The target is isopentenyl-diphosphate Delta-isomerase from Halorhodospira halophila.

Target sequence: MEHVVIVDPEGQRVGTEEKIRAHADGGTLHLAFCVFVFNPRGELLLQRRADSKYHFSGLWSNTCCGHPRPGEGVTEAAERRLGEEFGFVTRLHPVAQFTYHAEDHHTGLAEYEYAHVLIGRAPTDQPAPDPLEIGAWEWAAPLRIQADTQQYPLRYTPWFRRLIQEQPVADWATG

Starting minibinder sequence: MTRRFRRALRILGRFLRQFLRDPARADYPALFNALQGAEREGRAAGASERFLDFLEELYRYVTAVNEEIKRRQ

The two are predicted to dock like this:
């Protein structure tokens, strides 16, 4: 039974809860992470979520997302998940955090996350994605992504659209 | 048209009507979610590219209105 870490509005750990229950009844605020990995040319590794995902399937998003386990550090969790989905290891560095809240009226579930944003540099252009997790992947320049998310917002996950609009993703690519 | 797509359109219709009636009091998170659901189910059901492009245009319009409402508050 998978558990997530419940946090207060400032991101401080205050408990744990079953993942399914944390998403019920308008959602309970819990800890999450969003990973952005760049290649040496400054292109962001995008994933298209697998068609088998329970929600937001088939949409493009940042490199990976997930939830720390109870007792697991955020960076540790992000590095673990990156390895699981794309088959490589790189150091990840926290650069931002945001709170994301969205209800899915089709499922009756909600996302309510205190999400840490972490960046990293890929050692090569050749990830080894797990086909059960990743429907497609692509390296793409941040400016192209910014334009595409504005023109075709429904191709992308809601949190990715927000991050591209609100955060200095192009600066992350060079720093 | 599939049953899932028909349901997604009904959900979208509900929130879109609320938005058109009173944009200042519309439930923007719900409307955006409804647009996302309609696109997903329409794509899965083989909806035309023209219809899917319309949903993109509608999303951009709702976004612009929401931003204007926020700016006035």
């Amino acid at each position: 039974m998978e558990h997530v870490v419940i946090v207060d509005p400032e991101g401080q750990r205050v408990g744990t809860e079953e993942k399914i229950r944390a998403h019920a009844d308008g959602g309970t605020l819990h800890l999450a992470f969003c990973v952005f990995v760049f290649n040496p040319r400054g292109e962001l590794l995008l994933q298209r979520r697998a068609d088998s995902k329970y929600h937001f399937s088939g949409l493009w998003s940042n490199t990976c997302c997930g939830h720390p386990r109870p007792g697991e550090g955020v960076t540790e969790a992000a590095e673990r998940r990156l390895g699981e989905e794309f088959g490589f290891v790189t150091r990840l560095h926290p650069v931002a955090q945001f709170t994301y809240h969205a209800e899915d009226h089709h499922t009756g579930l909600a996302e309510y996350e205190y999400a840490h944003v972490l960046i990293g540099r890929a050692p090569t252009d050749q990830p080894a994605p797990d086909p059960l997790e990743i429907g497609a992947w692509e390296w793409a320049a941040p400016l192209r992504i910014q334009a595409d998310t504005q023109q075709y917002p429904l191709r992308y996950t809601p949190w990715f659209r927000r991050l591209i609009q609100e955060q200095p993703v192009a600066d992350w690519a060079t720093g | 048209m599939t049953r899932r797509f028909r349901r997604a359109l009904r959900i979208l219709g509900r929130f879109l009507r609320q938005f058109l009636r009173d944009p200042a009091r519309a439930d923007y998170p719900a409307l955006f979610n409804a647009l996302q659901g309609a696109e997903r189910e329409g794509r899965a059901a083989g909806a035309s590219e023209r219809f899917l492009d319309f949903l993109e245009e509608l999303y951009r319009y709702v976004t612009a209105v929401n931003e204007e409402i926020k700016r006035r508050q």

Every structure and effect described here is a computed prediction, not a measurement.

Problem: Glu39, on the binder's second helix, rests against the target's Leu154. What does tyrosine in place of Glu39 do?

Solution: The substitution is predicted to be strongly advantageous, and this variant becomes the working design. Tyr39 keeps the contact with Leu154 and also reaches the target's Leu59 and Arg155, while the binder's Arg43 and Glu56 gain hydrogen bonds to the target backbone at Gly58 and Arg155, respectively. An aromatic ring probably covers the leucines better than a charged carboxylate does.

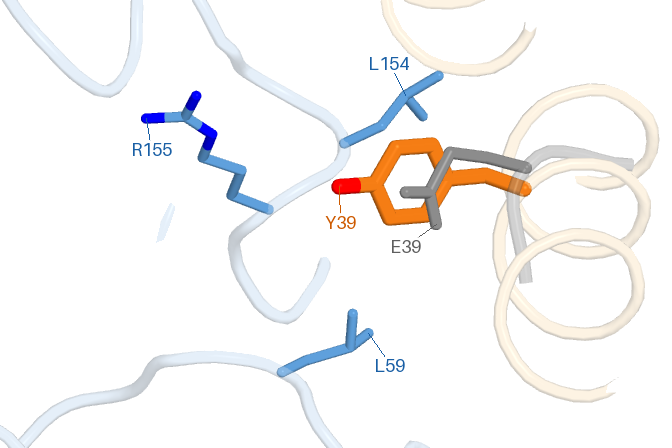
Tyrosine (orange) in place of Glu39 (gray), with the target's Leu59, Leu154 and Arg155 (blue). Throughout, dashed lines are the polar contacts of just the one model drawn; the text counts only contacts that most of the models share.

Problem: Ala30, also on the binder's second helix, lies against the target's His105. How does leucine in place of Ala30 fare?

Solution: It is predicted to be damaging, so alanine stays. Despite its size, leucine only grazes His105, which suggests that a small side chain lets this target loop sit closer.

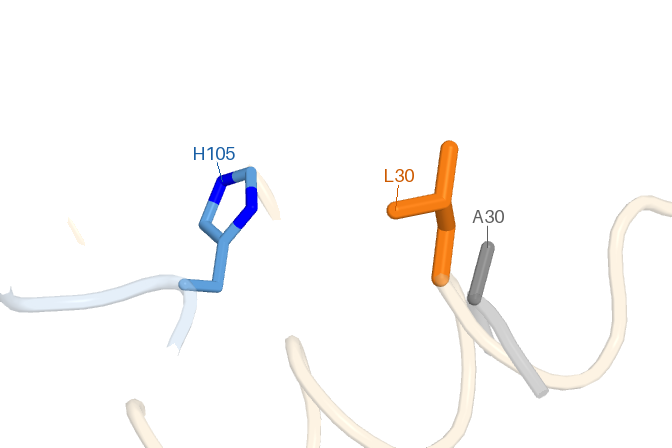
Leucine in place of Ala30, beside the target's His105.

Problem: This round combines asparagine in place of Ala34, glutamate in place of Tyr39 and valine in place of Glu56. Ala34 hardly meets the target's His106, and Tyr39 covers its Leu59, Leu154 and Arg155. Glu56, on the third helix, touches the target's Tyr152 and Leu154 and hydrogen-bonds to the backbone of Leu154 and Arg155. What follows?

Solution: The combination is predicted to be severely damaging and is dropped. No reliable binding arrangement emerges. Losing the tyrosine ring and the backbone bonds of Glu56 are both plausible causes, but the blame cannot be divided.

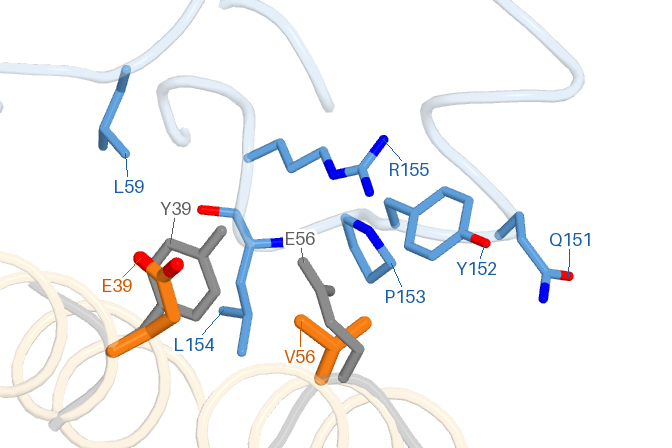
Valine in place of Glu56 and glutamate in place of Tyr39, overlaid on the earlier design's pose, with the target's Leu59 and Gln151 through Arg155.

Problem: The binder's Ala30 offers the target's His105 a methyl group. What about a polar side chain, asparagine in place of Ala30?

Solution: A damaging effect is predicted, and Ala30 remains. Asparagine touches His105 and hydrogen-bonds to it, but the binder's Ile11 loses that histidine, and its Asn33 and Arg43 lose their bonds to the target backbone at His105 and Gly58. As with leucine, the extra bulk seems to fit poorly.

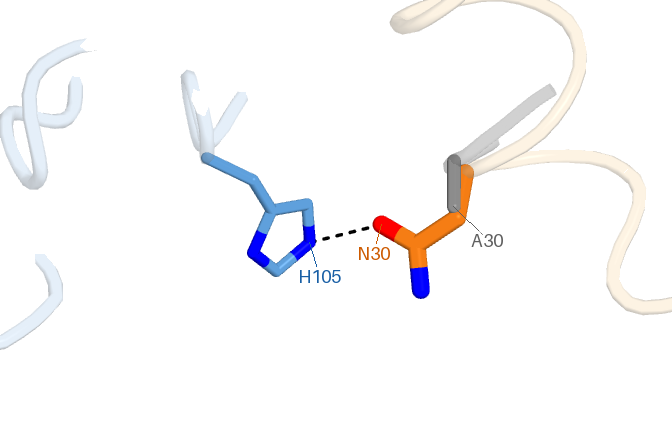
Asparagine in place of Ala30, beside the target's His105.

Problem: The binder's Glu56 lies against the target's Tyr152 and Leu154 and bonds to the backbone of Leu154 and Arg155. What is the effect of tyrosine in place of Glu56?

Solution: This is predicted to be severely damaging, and the working design keeps glutamate. The variant cannot be placed on the target with confidence. A reasonable inference is that this stretch of target backbone needs a compact polar partner and has little room for a ring.

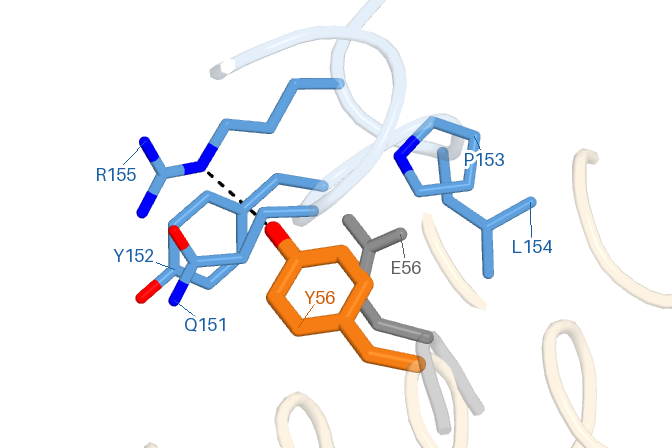
Tyrosine in place of Glu56, with the target's Gln151 through Arg155.

Problem: Leu35, on the binder's second helix, only brushes the target's Leu154. Does isoleucine in place of Leu35 matter?

Solution: It is predicted to be damaging and is not kept. Ile35 makes fuller contact with Leu154, yet the binder's Tyr39 loses the target's Leu59 and Arg155, and the binder's Arg43 no longer rests on the target's Gly58. The altered branching may shift how the helix sits.

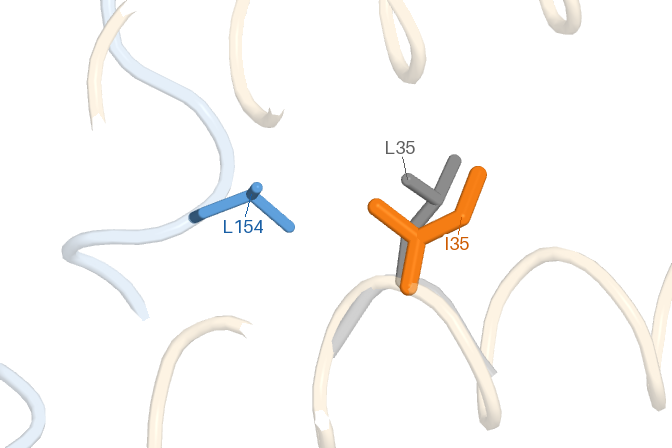
Isoleucine in place of Leu35, near the target's Leu154.

Problem: Arg60, on the binder's third helix, lies along the target's Gln151 and Pro153 and hydrogen-bonds to the Gln151 backbone. What happens with tyrosine in place of Arg60?

Solution: The prediction is severely damaging, so arginine stays. The binder docks differently, with Tyr60 against the target's Leu59. Arginine's long, flexible hydrogen-bond donor probably helps fix the original orientation in a way the rigid ring cannot.

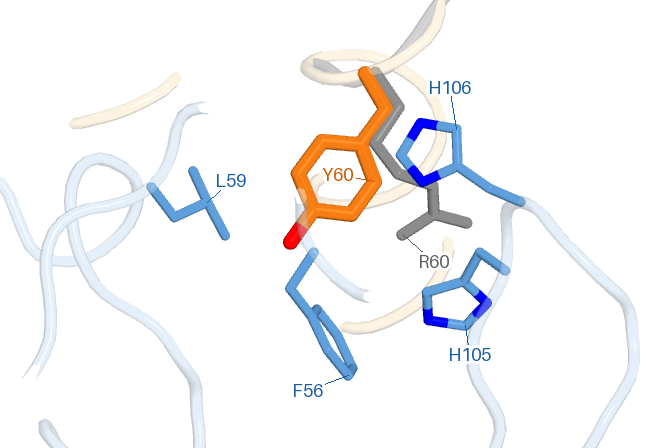
Tyrosine in place of Arg60, with the earlier binder overlaid on the variant's pose and the target's Phe56, Leu59, His105 and His106.

Problem: How does a flexible, nonpolar side chain, methionine in place of Arg60, compare with arginine against the target's Gln151 and Pro153?

Solution: Methionine is predicted to be damaging, though less so than tyrosine, and is set aside. It just skims the target's Gln150 and Pro153, and the bond to the Gln151 backbone is gone. Flexibility alone apparently cannot replace arginine's reach and polar tip.

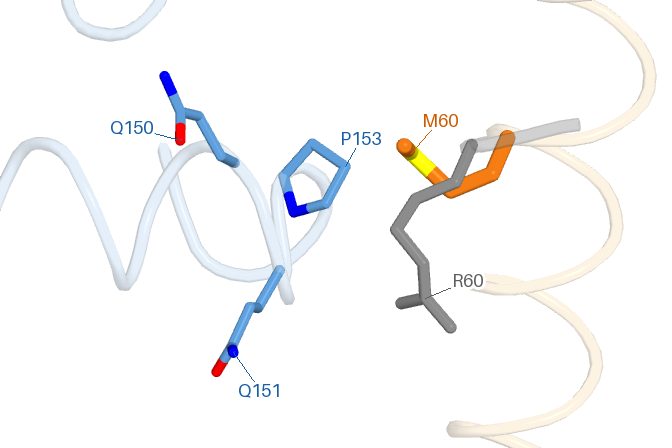
Methionine in place of Arg60, with the target's Gln150, Gln151 and Pro153.

Problem: The binder's Leu35 has only glancing contact with the target's Leu154. What comes of glycine in place of Leu35?

Solution: Removing the side chain is predicted to be damaging, and leucine is retained. Contact with Leu154 stays marginal. The binder's Gln36 and Arg40 pick up the target's Leu59 and Phe56, respectively, but its Arg43 stops resting on the target's Gly58 and its Glu56 loses the bond to the target's Arg155. Leucine may support the helix itself, since it favors helical structure more than either glycine or isoleucine does.

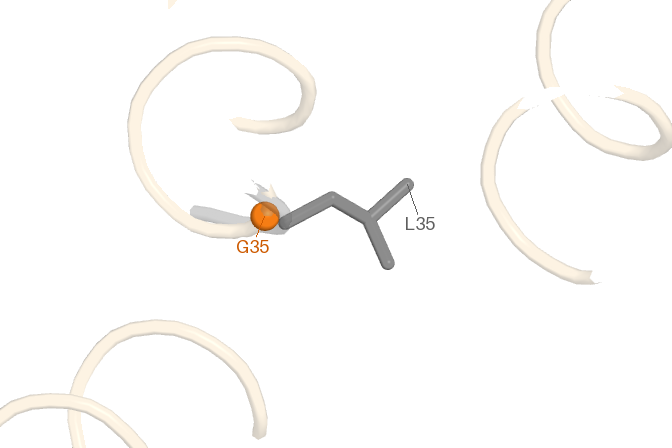
Glycine in place of Leu35, with no target residue near enough to be drawn.

Problem: Tyr59, on the binder's third helix, sits against the target's Pro153, Leu154 and Arg161 and hydrogen-bonds to that arginine. How does tryptophan in place of Tyr59 do?

Solution: It is predicted to be severely damaging and goes no further. Tryptophan touches the same residues without the hydrogen bond. Elsewhere the binder's Ile11, Asn33 and Arg60 lose close contact with the target's His105, Asp104 and Pro153, respectively. Such scattered losses suggest that the larger ring pushes the binder out of position.

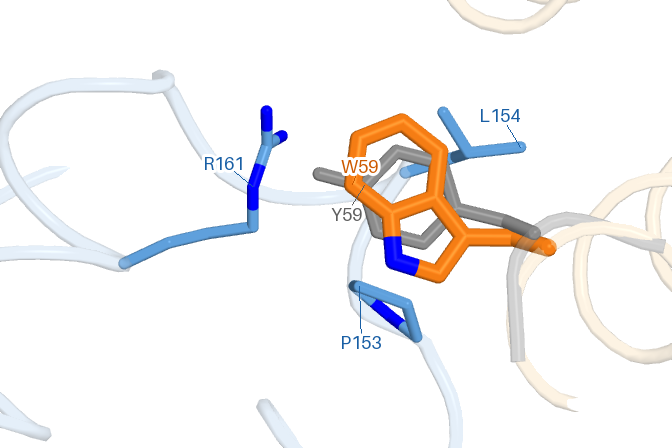
Tryptophan in place of Tyr59, with the target's Pro153, Leu154 and Arg161.

Problem: Phe15, on the binder's first helix, leans on the target's His105. What does isoleucine in place of Phe15 bring?

Solution: The substitution is predicted to be damaging, leaving the working design unchanged. Ile15 makes no lasting contact with the target, and the binder's Arg7 and Asn33 lose their bonds to the target backbone at His106 and His105. The phenyl ring likely supplies the reach needed to steady this loop.

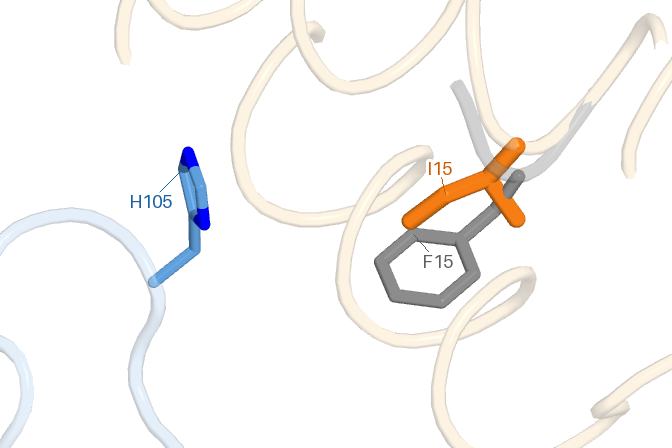
Isoleucine in place of Phe15, with the target's His105.

Problem: This round has leucine in place of Ala34, phenylalanine in place of Leu35 and tyrosine in place of Arg60. Ala34 and Leu35 lightly touch the target's His106 and Leu154, respectively, while Arg60 engages its Gln151 and Pro153. How does the set fare?

Solution: Together they are predicted to be severely damaging, and none is kept. The binder takes another orientation, with Leu34 lacking a stable partner, Phe35 grazing the target's Leu154 and Tyr60 on the target's Phe56 and Leu59. Tyr60 alone has a similar effect and could account for this, while the roles of the other two remain unknown.

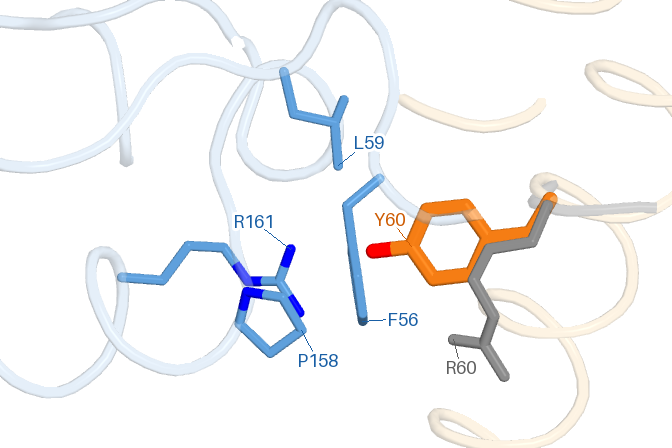
Tyrosine in place of Arg60, with the earlier binder overlaid on the variant's pose and the target's Phe56, Leu59, Pro158 and Arg161.

Problem: Gln36, on the binder's second helix, touches the target's Leu154 and hydrogen-bonds both to its backbone and to the target's Arg161. What is the result of valine in place of Gln36?

Solution: A severely damaging effect is predicted, so glutamine stays. There is no trustworthy pose from which to read new contacts. Valine's side chain cannot form hydrogen bonds, which probably leaves a polar site on the target unsatisfied.

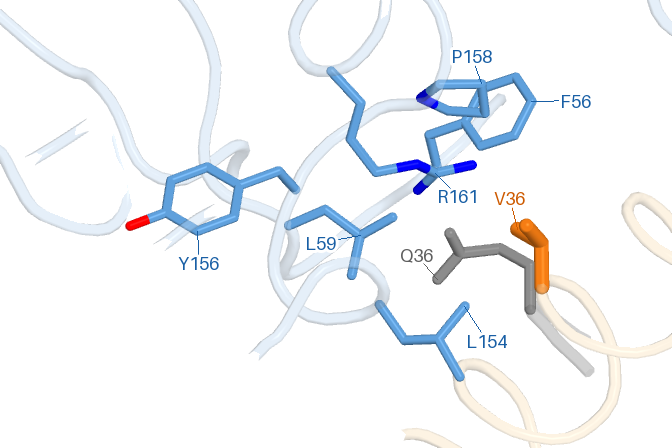
Valine in place of Gln36, with target residues including Phe56, Leu59, Leu154 and Arg161.

Problem: Consider serine in place of Asn33, asparagine in place of Glu56 and phenylalanine in place of Tyr59. Asn33, on the second helix, touches the target's Asp104 and His105 and bonds to its backbone at Glu103 and His105. Glu56 bonds to the target backbone at Leu154 and Arg155, and Tyr59 to the target's Arg161. What do the three do together?

Solution: They are predicted to be strongly advantageous, and all enter the working design. Ser33 keeps only the Glu103 bond. Asn56 keeps the Leu154 bond and lies against the target's Tyr152, Pro153 and Leu154, while Phe59 covers its Pro153, Leu154 and Arg161 without a hydrogen bond. The binder's Leu35 and Arg40 settle onto the target's Leu154 and Phe56, and the binder's Arg43 gains a salt bridge to the target's Asp51. Smaller side chains may allow a closer fit, though no single substitution can take the credit.

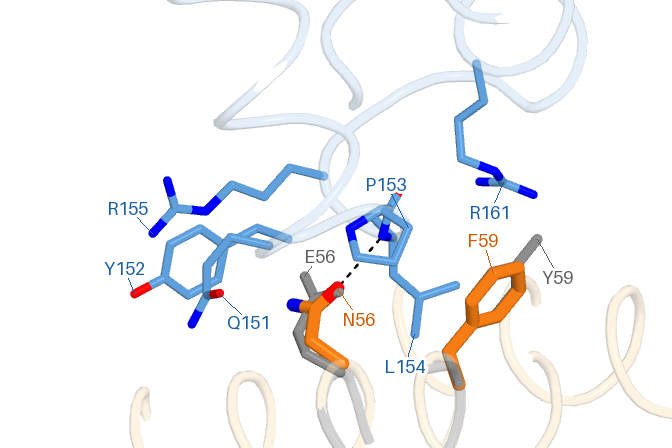
Asparagine in place of Glu56 and phenylalanine in place of Tyr59, with the target's Gln151 through Arg155 and Arg161.

Problem: This round puts threonine in place of Arg4, leucine in place of Ser33 and valine in place of Leu55, one on each helix. Arg4 and Leu55 scarcely reach the target's His106 and Leu154, respectively, and Ser33 bonds to its Glu103 backbone. What is the outcome?

Solution: The trio is predicted to be severely damaging and is discarded. Thr4 has no persistent contact, Leu33 meets the target's Ala102, Glu103 and His105 without the hydrogen bond, and Val55 meets its Leu154. The binder's Leu35 loses its hold on Leu154, and its Arg60 loses the bond to the target's Gln151. The missing backbone bonds may be responsible, but the substitutions cannot be judged separately.

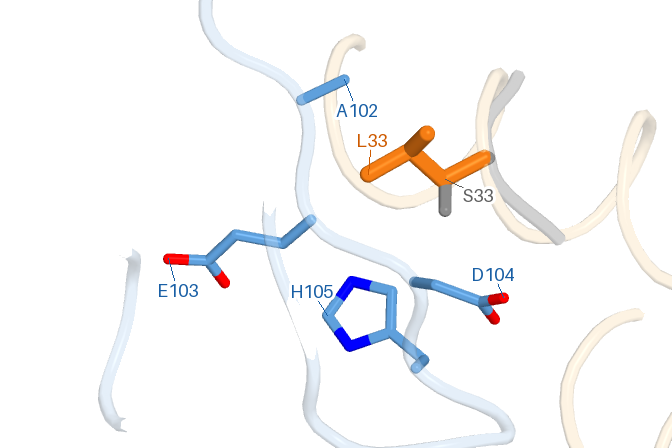
Leucine in place of Ser33, with the target's Ala102 through His105.

Problem: The binder's Gln36 now touches the target's Leu59 and Leu154, still bonding to the Leu154 backbone and to Arg161. What does threonine in place of Gln36 do?

Solution: It is predicted to be tolerated, with essentially no change, and the working design keeps glutamine. Thr36 rests on the target's Phe56 and preserves the Arg161 bond, though not the backbone one. Threonine resembles valine in shape, so its hydroxyl probably makes the difference, although the two are tried in different working designs.

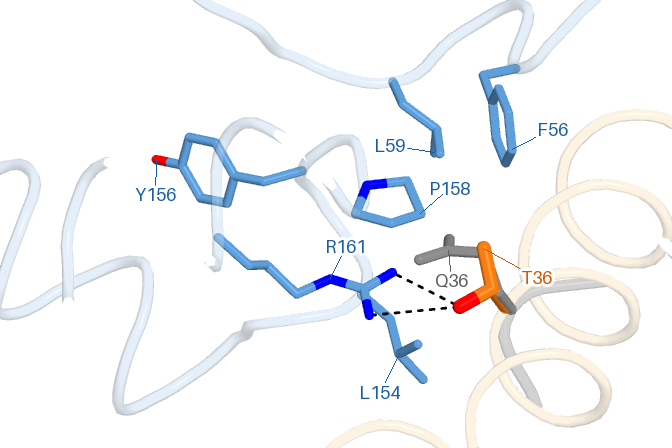
Threonine in place of Gln36, with target residues including Phe56, Leu59, Leu154 and Arg161.

Problem: Arg40, on the binder's second helix, touches the target's Phe56 and forms a salt bridge with its Asp104. How does isoleucine in place of Arg40 fare?

Solution: The substitution is predicted to be advantageous and joins the working design. Ile40 gives up the salt bridge but contacts both Phe56 and Leu59 of the target. Covering this hydrophobic patch seems to be worth more than the charge pair.

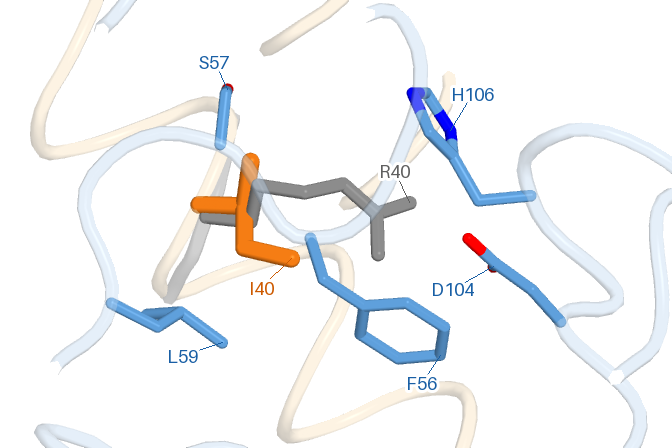
Isoleucine in place of Arg40, with target residues including Phe56, Leu59 and Asp104.

The best design of the series carries Ser33, Tyr39, Ile40, Asn56 and Phe59. Relative to the start, this set is predicted to be strongly advantageous, and the interface is modelled with confidence.

Final sequence: MTRRFRRALRILGRFLRQFLRDPARADYPALFSALQGAYIEGRAAGASERFLDFLNELFRYVTAVNEEIKRRQ

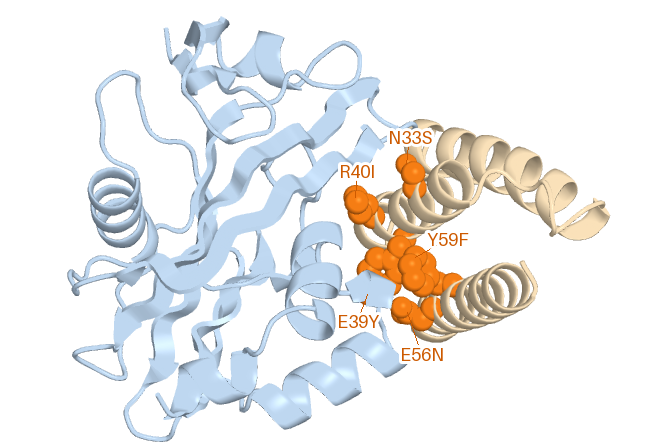
The whole final complex, with the target in pale blue, the binder in pale orange and the side chains that differ from the start as orange spheres.

The predictions favor a binder that covers the target's Phe56, Leu59, Pro153 and Leu154 with nonpolar surface: tyrosine at binder position 39, isoleucine at 40, a single aromatic ring at 59 and a supporting leucine at 35.

Around that surface they favor well-fitted polar groups. Binder position 36 needs a hydrogen-bond partner for the target's Arg161, either glutamine or threonine. Position 56 suits a compact polar residue bonded to the target's Leu154 backbone, and position 60 an arginine reaching its Gln151 backbone. Facing the target's Glu103 through His106, the preferred binder residues are Phe15, Ala30 and a small polar one at 33. The binder's Ser33, Asn56 and Phe59 are supported only as a group.

The predictions argue against extra bulk at binder position 30, isoleucine at 15, isoleucine or glycine at 35, valine at 36, tyrosine at 56, tryptophan at 59, and tyrosine or methionine at 60. They also favor judging the interface as a whole, since a new local contact can cost others elsewhere.